# Editing a nanobody against a YwqK family antitoxin

The target is a YwqK family antitoxin from Flavobacteriia, possibly a single domain of the full protein. Its binding site spans strands bearing Trp, Tyr and Ile side chains, neighbouring loops, and a charged helical stretch.

All structures and outcomes here are computed, so experiments could tell a different story.

Target: MYNYNSIHKALAVGIVLAWVMFHFFTREKNDLKYNNGKPIRTGEVVENLNEGQWVWYHPNGAKNIVGNYHKGKREGVWTIYDSLGQIKMKSNYQNNLLNGEQVYFDQNGKVARTLLYKNDQVVGSH

Starting nanobody: QVQLQESGGGLVQPGGSLRLSCAASGTSYIGYLMGWYRQAPGKERELVASIDFGDTTYYAESVEGRFTISRDNVKNTLYLQMNSLKPEDTAMYYCRDLYTDSWGQGTQVTVSS

The predicted pose of the binder on its target:
């Protein structure tokens, strides 16, 4: 004699699992692209750590943030652009810490402010 | 690590207004690229508006002219002013830091006559 409650429990579990998988796949796709299908960001992951050049984009496809990771840590120059491609800020990172100049640019592309960092601490400005 | 907390949702009639707030905190918060998303039942989550480091804004076509994204960098708070609300604006609204890929818990907006 079949257990009617066991069939309903099996169906309920299947519906929950399908819902979880649907939300997982749907959430990941939405989180990686804008509504127009353009990528929000690109970059490689090696051994679960960000590696190489990473780029975030504005919704119009222009670059927003460009920088490099090495073994999950920010290295070198990180540049922030507006949606028209004008540079707004450049930062220098070493081992995930601000180290060197952080330069802010005005709407005319001229340097407006420069901060000097040593391991995430501001040690100067001009 | 960025923590985001939304507030300001509620029930409103068509044509009404609401202002959503998102309080941001955490050692990693800078606000390079912030956005508001929404998800209606049975639909994919979609970007509604974003604001970048230079305060340049983007709006989905369905909300342009009705919604305004803004922020207060002293309070580390992101806002979404929603005017001329329609039943199709009914959704759970989420704040996102697109740089750190951090999400808030969401606030429900329901537009119903």
């Amino acid at each position: 004699m079949y257990n009617y409650n066991s069939i309903h429990k099996a169906l309920a579990v299947g519906i929950v699992l399908a819902w979880v998988m649907f939300h997982f796949f749907t959430r990941e796709k939405n989180d990686l692209k804008y509504n127009n299908g353009k990528p929000i960001r690109t970059g490689e992951v090696v051994e679960n750590l960000n590696e190489g050049q990473w780029v975030w984009y504005h919704p119009n496809g222009a670059k927003n943030i460009v920088g490099n990771y090495h073994k999950g840590k920010r290295e070198g120059v990180w540049t922030i652009y507006d949606s028209l491609g004008q540079i707004k800020m450049k930062s220098n990172y070493q081992n995930n810490l601000l180290n060197g100049e952080q330069v802010y640019f005005d709407q005319n592309g001229k340097v407006a402010r420069t901060l000097l960092y040593k391991n995430d601490q501001v040690v100067g400005s001009h | 690590q960025v923590q985001l907390q939304e507030s300001g949702g509620g029930l409103v009639q068509p044509g009404g207004s609401l202002r959503l707030s998102c309080a941001a905190s955490g050692t990693s918060y800078i606000g390079y690229l912030m956005g508001w998303y929404r998800q209606a039942p049975g639909k994919e989550r979609e970007l509604v508006a974003s604001i970048d480091f230079g305060d340049t804004t983007y709006y989905a076509e369905s909300v342009e002219g009705r919604f305004t994204i803004s922020r207060d960098n002293v309070k580390n708070t992101l806002y979404l002013q929603m005017n001329s609300l329609k039943p199709e604006d009914t959704a759970m609204y989420y704040c996102r830091d697109l740089y750190t890929d951090s999400w808030g818990q969401g606030t429900q907006v329901t537009v119903s006559s």

Residues are numbered sequentially along each chain, without an antibody numbering scheme. Every edit is to the nanobody and is judged against the baseline, the best design so far.

## Y32I, D52Q and D101K

Problem: The nanobody's Tyr32 (CDR1) rests on target Ile65 and Ile80, its Asp52 (CDR2) meets target His58, and its Asp101 (CDR3) forms a salt bridge with target Arg41. What is the predicted effect of Y32I, D52Q and D101K together?

Solution: Very unfavourable, with no reliable pose. Lysine may repel Arg41, but no single edit can be blamed.

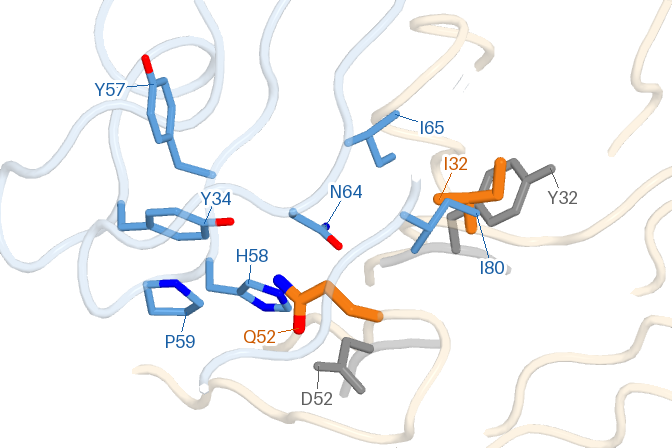
Y32I and D52Q near target His58, Ile65 and Ile80, with old side chains gray, new ones orange and target residues blue. Here and below, any dashes link polar atoms that lie close in one sampled model; the text counts only contacts that most of the models share.

## T56N

Problem: The nanobody's Thr56 (CDR2) grazes target Ser83. Is T56N a predicted help, a hindrance or neither?

Solution: A hindrance. Asparagine also grazes Ser83, while the pose moves and contacts elsewhere are traded. The local contacts don't explain the loss.

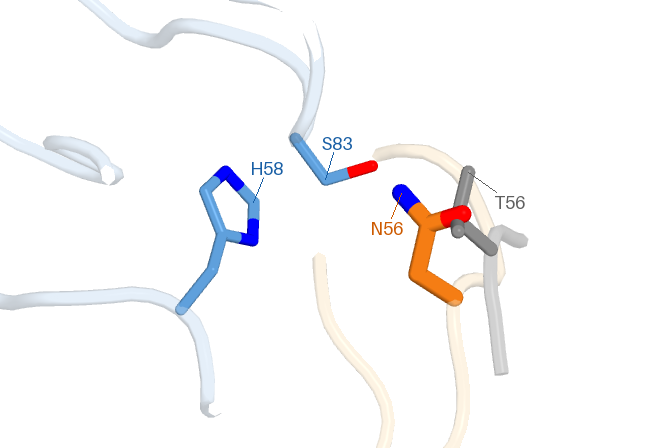
T56N beside target His58 and Ser83.

## S50F

Problem: The nanobody's Ser50 (CDR2) just reaches target Pro59. Is the S50F variant expected to retain less affinity than the baseline?

Solution: Yes, less. The ring packs against target Tyr34 and Pro59, but the nanobody shifts and its Arg45 loses a salt bridge to target Asp31. The added bulk probably displaces useful contacts.

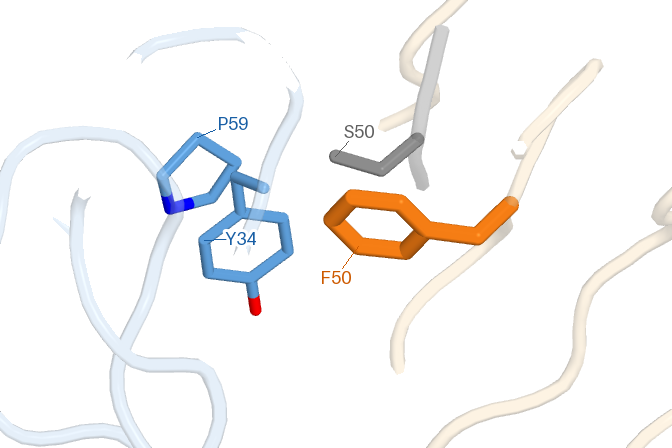
S50F with target Tyr34 and Pro59.

## Y99F

Problem: The nanobody's Tyr99 (CDR3) lies against target Trp56, Ile65 and Trp78. Is predicted binding up, down or flat after Y99F?

Solution: Up. Phenylalanine keeps those partners and adds target Arg74, while the pose adjusts and nanobody Tyr58 gains contacts with target Tyr34 and Asn35. This greasy patch probably prefers a side chain without a hydroxyl. Y99F joins the baseline.

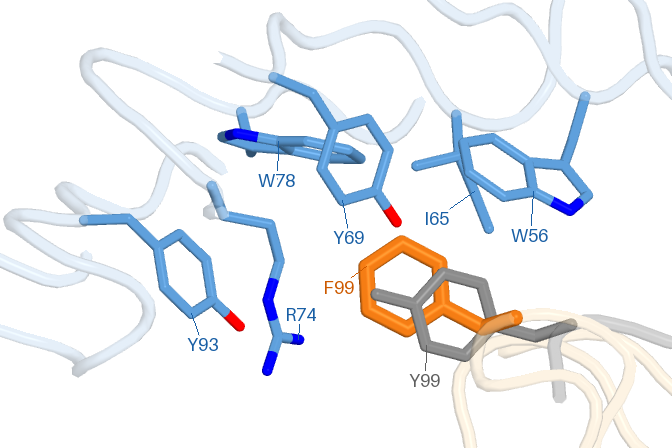
Y99F among target Trp56, Ile65, Arg74 and Trp78.

## F99I

Problem: The nanobody's Phe99 contacts target Trp56, Ile65, Arg74 and Trp78. How does F99I affect modelled binding?

Solution: It is essentially unaltered. Isoleucine keeps only the tryptophans, while nanobody Leu33 and Asp52 gain contacts. Nonpolar character may matter more here than a ring. The baseline keeps Phe99.

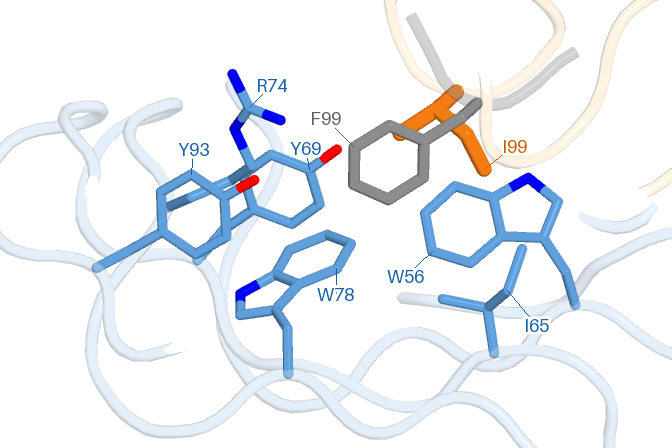
F99I near target Trp56 and Trp78.

## R96E

Problem: The nanobody's Arg96 (CDR3) hydrogen-bonds to the backbone of target Asp31, close to the similarly charged target Arg41. What is the predicted verdict on R96E?

Solution: A major hindrance. Glutamate only brushes Arg41 and cannot donate that hydrogen bond. Its negative charge may also clash with Asp31.

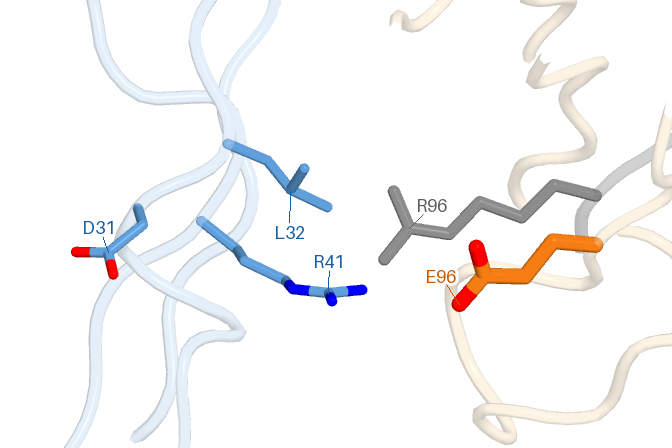
R96E between target Asp31 and Arg41.

## R96N

Problem: R96N puts a neutral amide in place of the same arginine, the partner of target Asp31. Does computed affinity fall below the baseline's?

Solution: Yes, though less steeply than with glutamate. Asparagine finds no lasting contact. Both replacements suggest that arginine's reach to Asp31 outweighs any repulsion from Arg41.

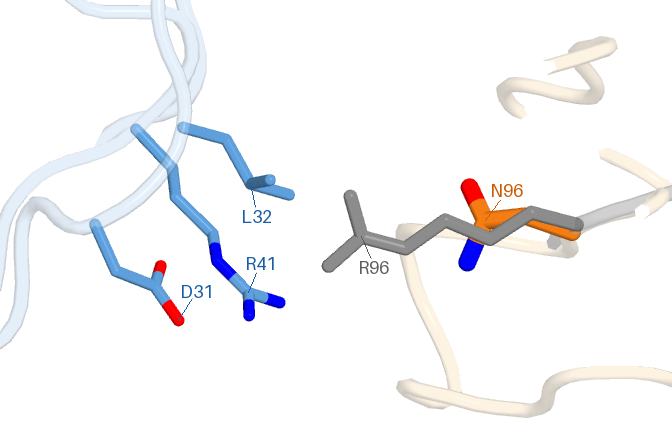
R96N with target Asp31, Leu32 and Arg41.

## T27E, L33E and Y58F

Problem: In CDR1, Thr27 skims target Asp120, and Leu33 skims target Ile40, Trp56 and Asn64. In CDR2, Tyr58 contacts target Tyr34 and Pro59 and hydrogen-bonds to the target's Asn35 backbone. Which way do T27E, L33E and Y58F move predicted binding?

Solution: Far down, leaving no dependable pose. Acids beside an aspartate and a nonpolar patch are plausible causes, but the edits are not separated.

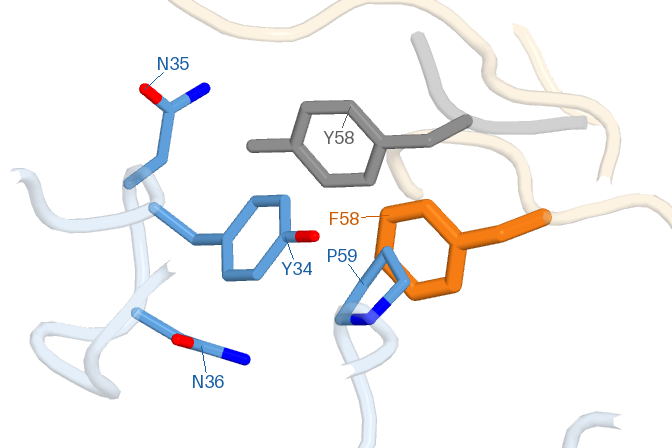
Y58F near target Tyr34, Asn35 and Pro59.

## L98Q

Problem: The nanobody's Leu98 (CDR3) presses on target Ile40, and its backbone hydrogen-bonds to target Trp56. What does L98Q do to modelled binding?

Solution: Binding suffers badly. The backbone bond survives but the Ile40 packing goes, suggesting that a polar amide is a poor substitute for hydrocarbon here.

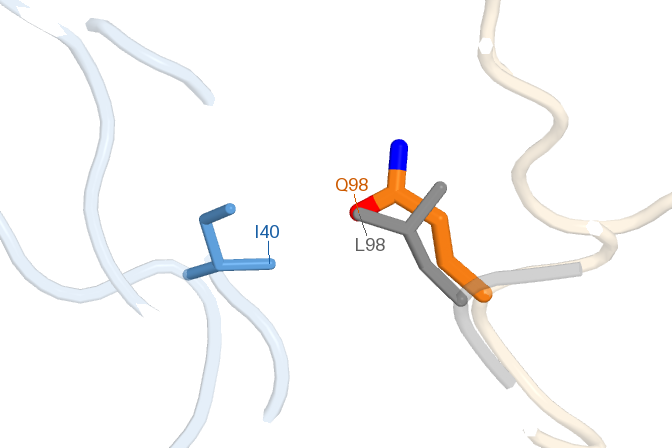
L98Q beside target Ile40.

## Y58I

Problem: The nanobody's Tyr58 touches target Tyr34 and Pro59 and bonds to the target's Asn35 backbone. Is Y58I expected to help, hinder or do neither?

Solution: It hinders. Isoleucine keeps both packing partners but loses the hydrogen bond. The missing bond, the missing flat ring, or both could be responsible.

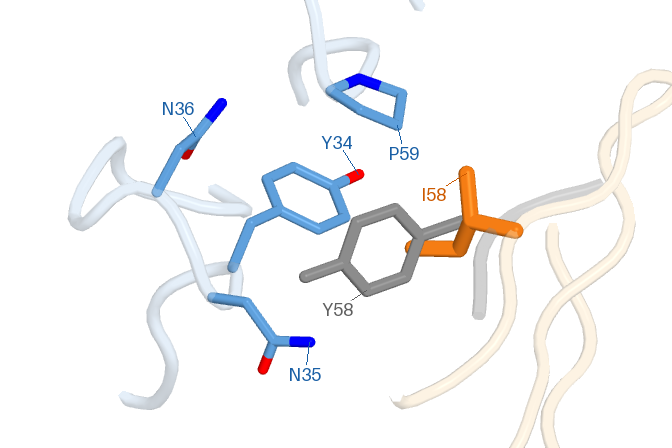
Y58I against target Tyr34, Asn35 and Pro59.

## L33I

Problem: The nanobody's Leu33 lightly touches target Ile40, Trp56 and Asn64. Does L33I leave less predicted affinity?

Solution: No, about the same. Isoleucine settles against target Trp56 and Ile65, while nanobody Phe99 loses target Arg74, perhaps an even trade. Leu33 stays in the baseline.

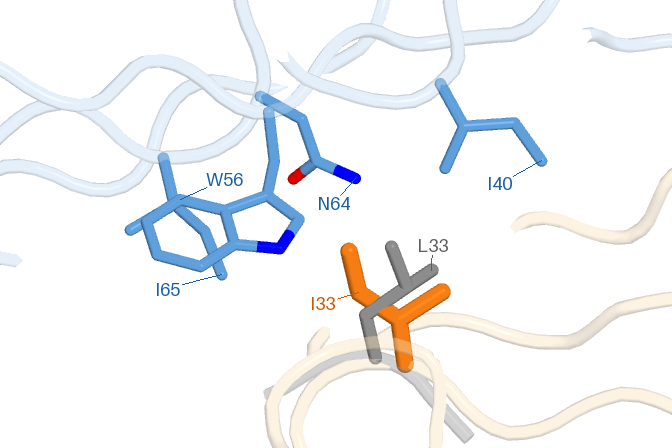
L33I near target Trp56 and Ile65.

## I30L, F99L and D101T

Problem: The nanobody's Ile30 (CDR1) grazes target Tyr93, Leu98 and Gln102, its Phe99 covers the tryptophan patch, and its Asp101 pairs with target Arg41. After I30L, F99L and D101T, is computed binding up, down or flat?

Solution: Sharply down, without a trustworthy pose. Threonine cannot keep the salt bridge, but either leucine might also contribute.

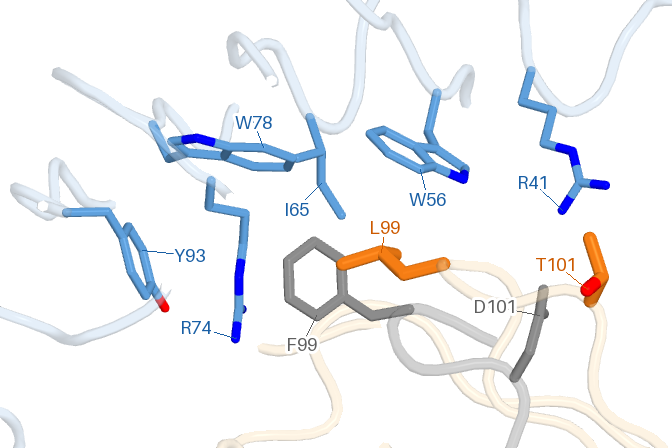
F99L and D101T with target Arg41, Trp56 and Trp78.

## Y58R

Problem: Y58R puts a flexible, charged side chain where the nanobody's tyrosine meets target Tyr34, Asn35 and Pro59. What is the predicted effect?

Solution: Strongly unfavourable, and no convincing pose emerges. Together with Y58I, this suggests a preference for an uncharged aromatic ring.

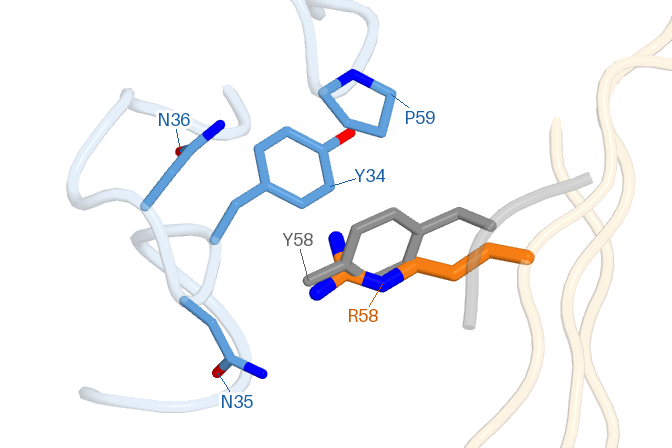
Y58R near target Tyr34, Asn35 and Pro59.

## L33F

Problem: The nanobody's Leu33 sits at the edge of target Ile40, Trp56 and Asn64. What is the modelled verdict on L33F?

Solution: A help. Phenylalanine brushes those residues plus target Tyr34, Tyr57 and Ile65. Nanobody Asp52 and Phe53 also gain contacts with target His58 and Lys88, respectively. The ring may fill space that leucine and isoleucine leave open. L33F enters the baseline.

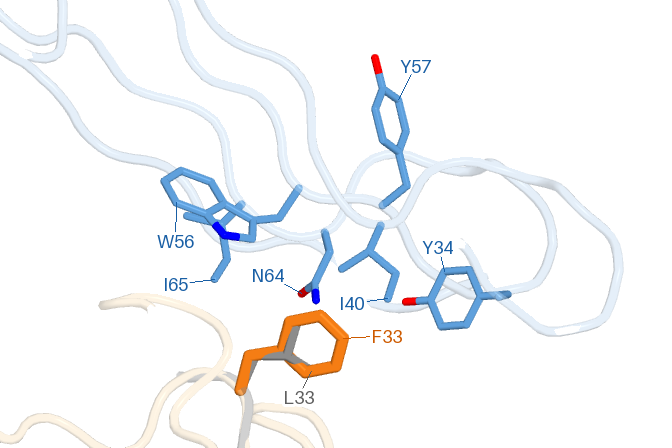
L33F among target Tyr34, Ile40, Trp56 and Ile65.

## L98S

Problem: The nanobody's Leu98 provides packing against target Ile40 and a backbone bond to target Trp56. Is less affinity expected with L98S?

Solution: Yes, less. Serine hydrogen-bonds to Trp56 and, through the backbone, to target Arg41, but gives up Ile40. Nanobody Arg45 loses its salt bridge too. As with glutamine, polarity seems not to replace leucine's packing.

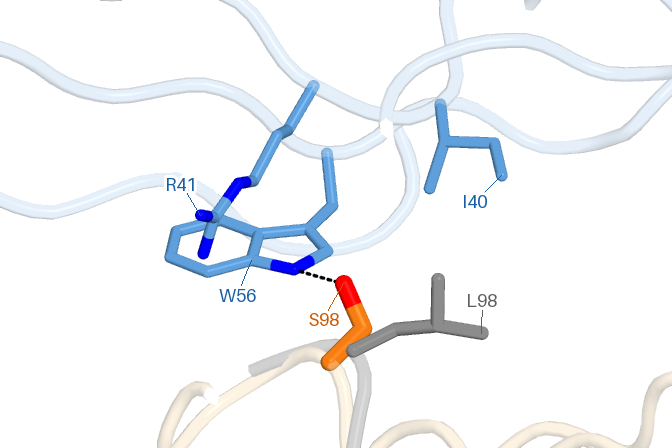
L98S with target Ile40, Arg41 and Trp56.

## F33P, M34S and F99Y

Problem: The nanobody's Phe33 skims the area around target Trp56, its Met34 (CDR1) has no stable contact, and its Phe99 rests on target Trp56, Ile65 and Trp78. Where do F33P, M34S and F99Y send predicted binding?

Solution: Far down, with a shifted pose. Neither Pro33 nor Ser34 holds a contact, and Tyr99 reaches target Arg74 but loses Trp56. CDR1 may be distorted, though each edit's share is unknown.

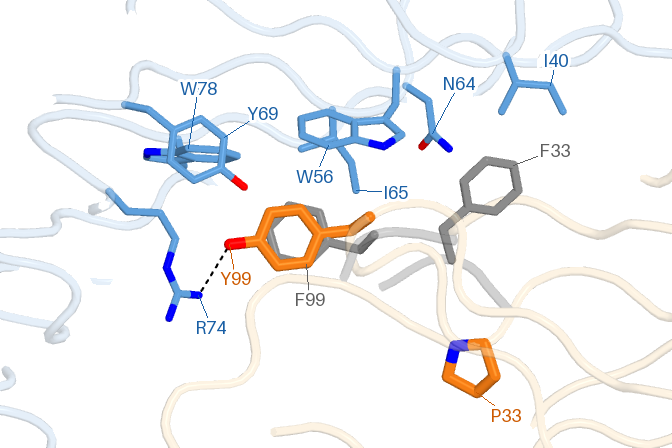
F99Y and F33P around target Trp56, Ile65 and Trp78.

## D52N, Y58F and D101N

Problem: The nanobody's Asp52 touches and hydrogen-bonds to target His58, its Tyr58 engages target Tyr34, Asn35 and Pro59, and its Asp101 pairs with target Arg41. How do D52N, Y58F and D101N affect modelled binding?

Solution: Favourably. In a shifted pose, Asn52 hydrogen-bonds to target Asn64 and the target's Tyr81 backbone. Phe58 keeps Pro59, Asn101 only grazes target Asp31 and Arg41, and nanobody Thr56 gains packing on target His58 and Asp82.

An amide can donate hydrogen bonds that aspartate cannot, which may help at position 52, but credit belongs to the combination. All three edits join the baseline.

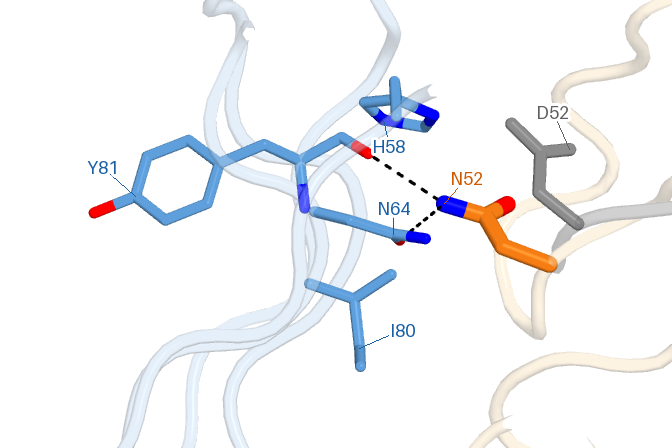
D52N with target His58, Asn64 and Tyr81.

## What this target wants

The best design carries L33F, D52N, Y58F, Y99F and D101N. It is predicted to bind far better than the start, with a confidently modelled interface.

Best design: QVQLQESGGGLVQPGGSLRLSCAASGTSYIGYFMGWYRQAPGKERELVASINFGDTTFYAESVEGRFTISRDNVKNTLYLQMNSLKPEDTAMYYCRDLFTNSWGQGTQVTVSS

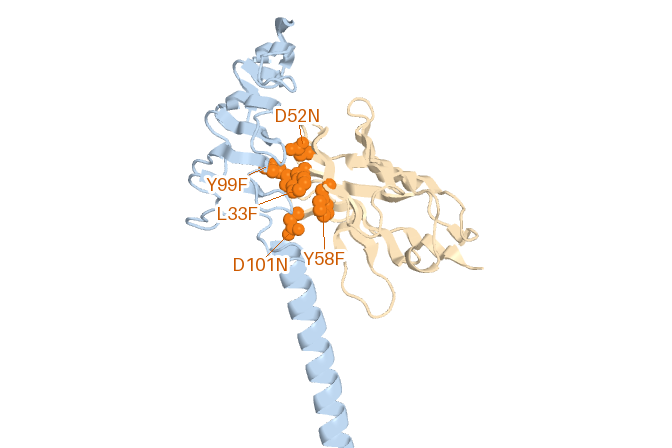
The final complex, with the target pale blue, the nanobody pale orange and changed side chains as orange spheres.

The predictions favor a nonpolar side chain, Phe or Ile, at nanobody position 99 against target Trp56 and Trp78, and a Phe ring at 33. They favor Arg96 reaching target Asp31, and an aromatic residue at 58 against target Pro59. Leu98 beats both polar replacements, although its Ile40 contact is absent from the final pose.

Nanobody Tyr32, Leu47 and Phe53 supply further packing but are never tested alone. Asn52, Phe58 and Asn101 are supported only as a set.

The predictions argue against a bulky ring at nanobody position 50, Asn at 56, Ile or Arg at 58, Glu or Asn at 96, and polar side chains at 98. A new local contact can come at the expense of others, so judge each edit across the whole interface.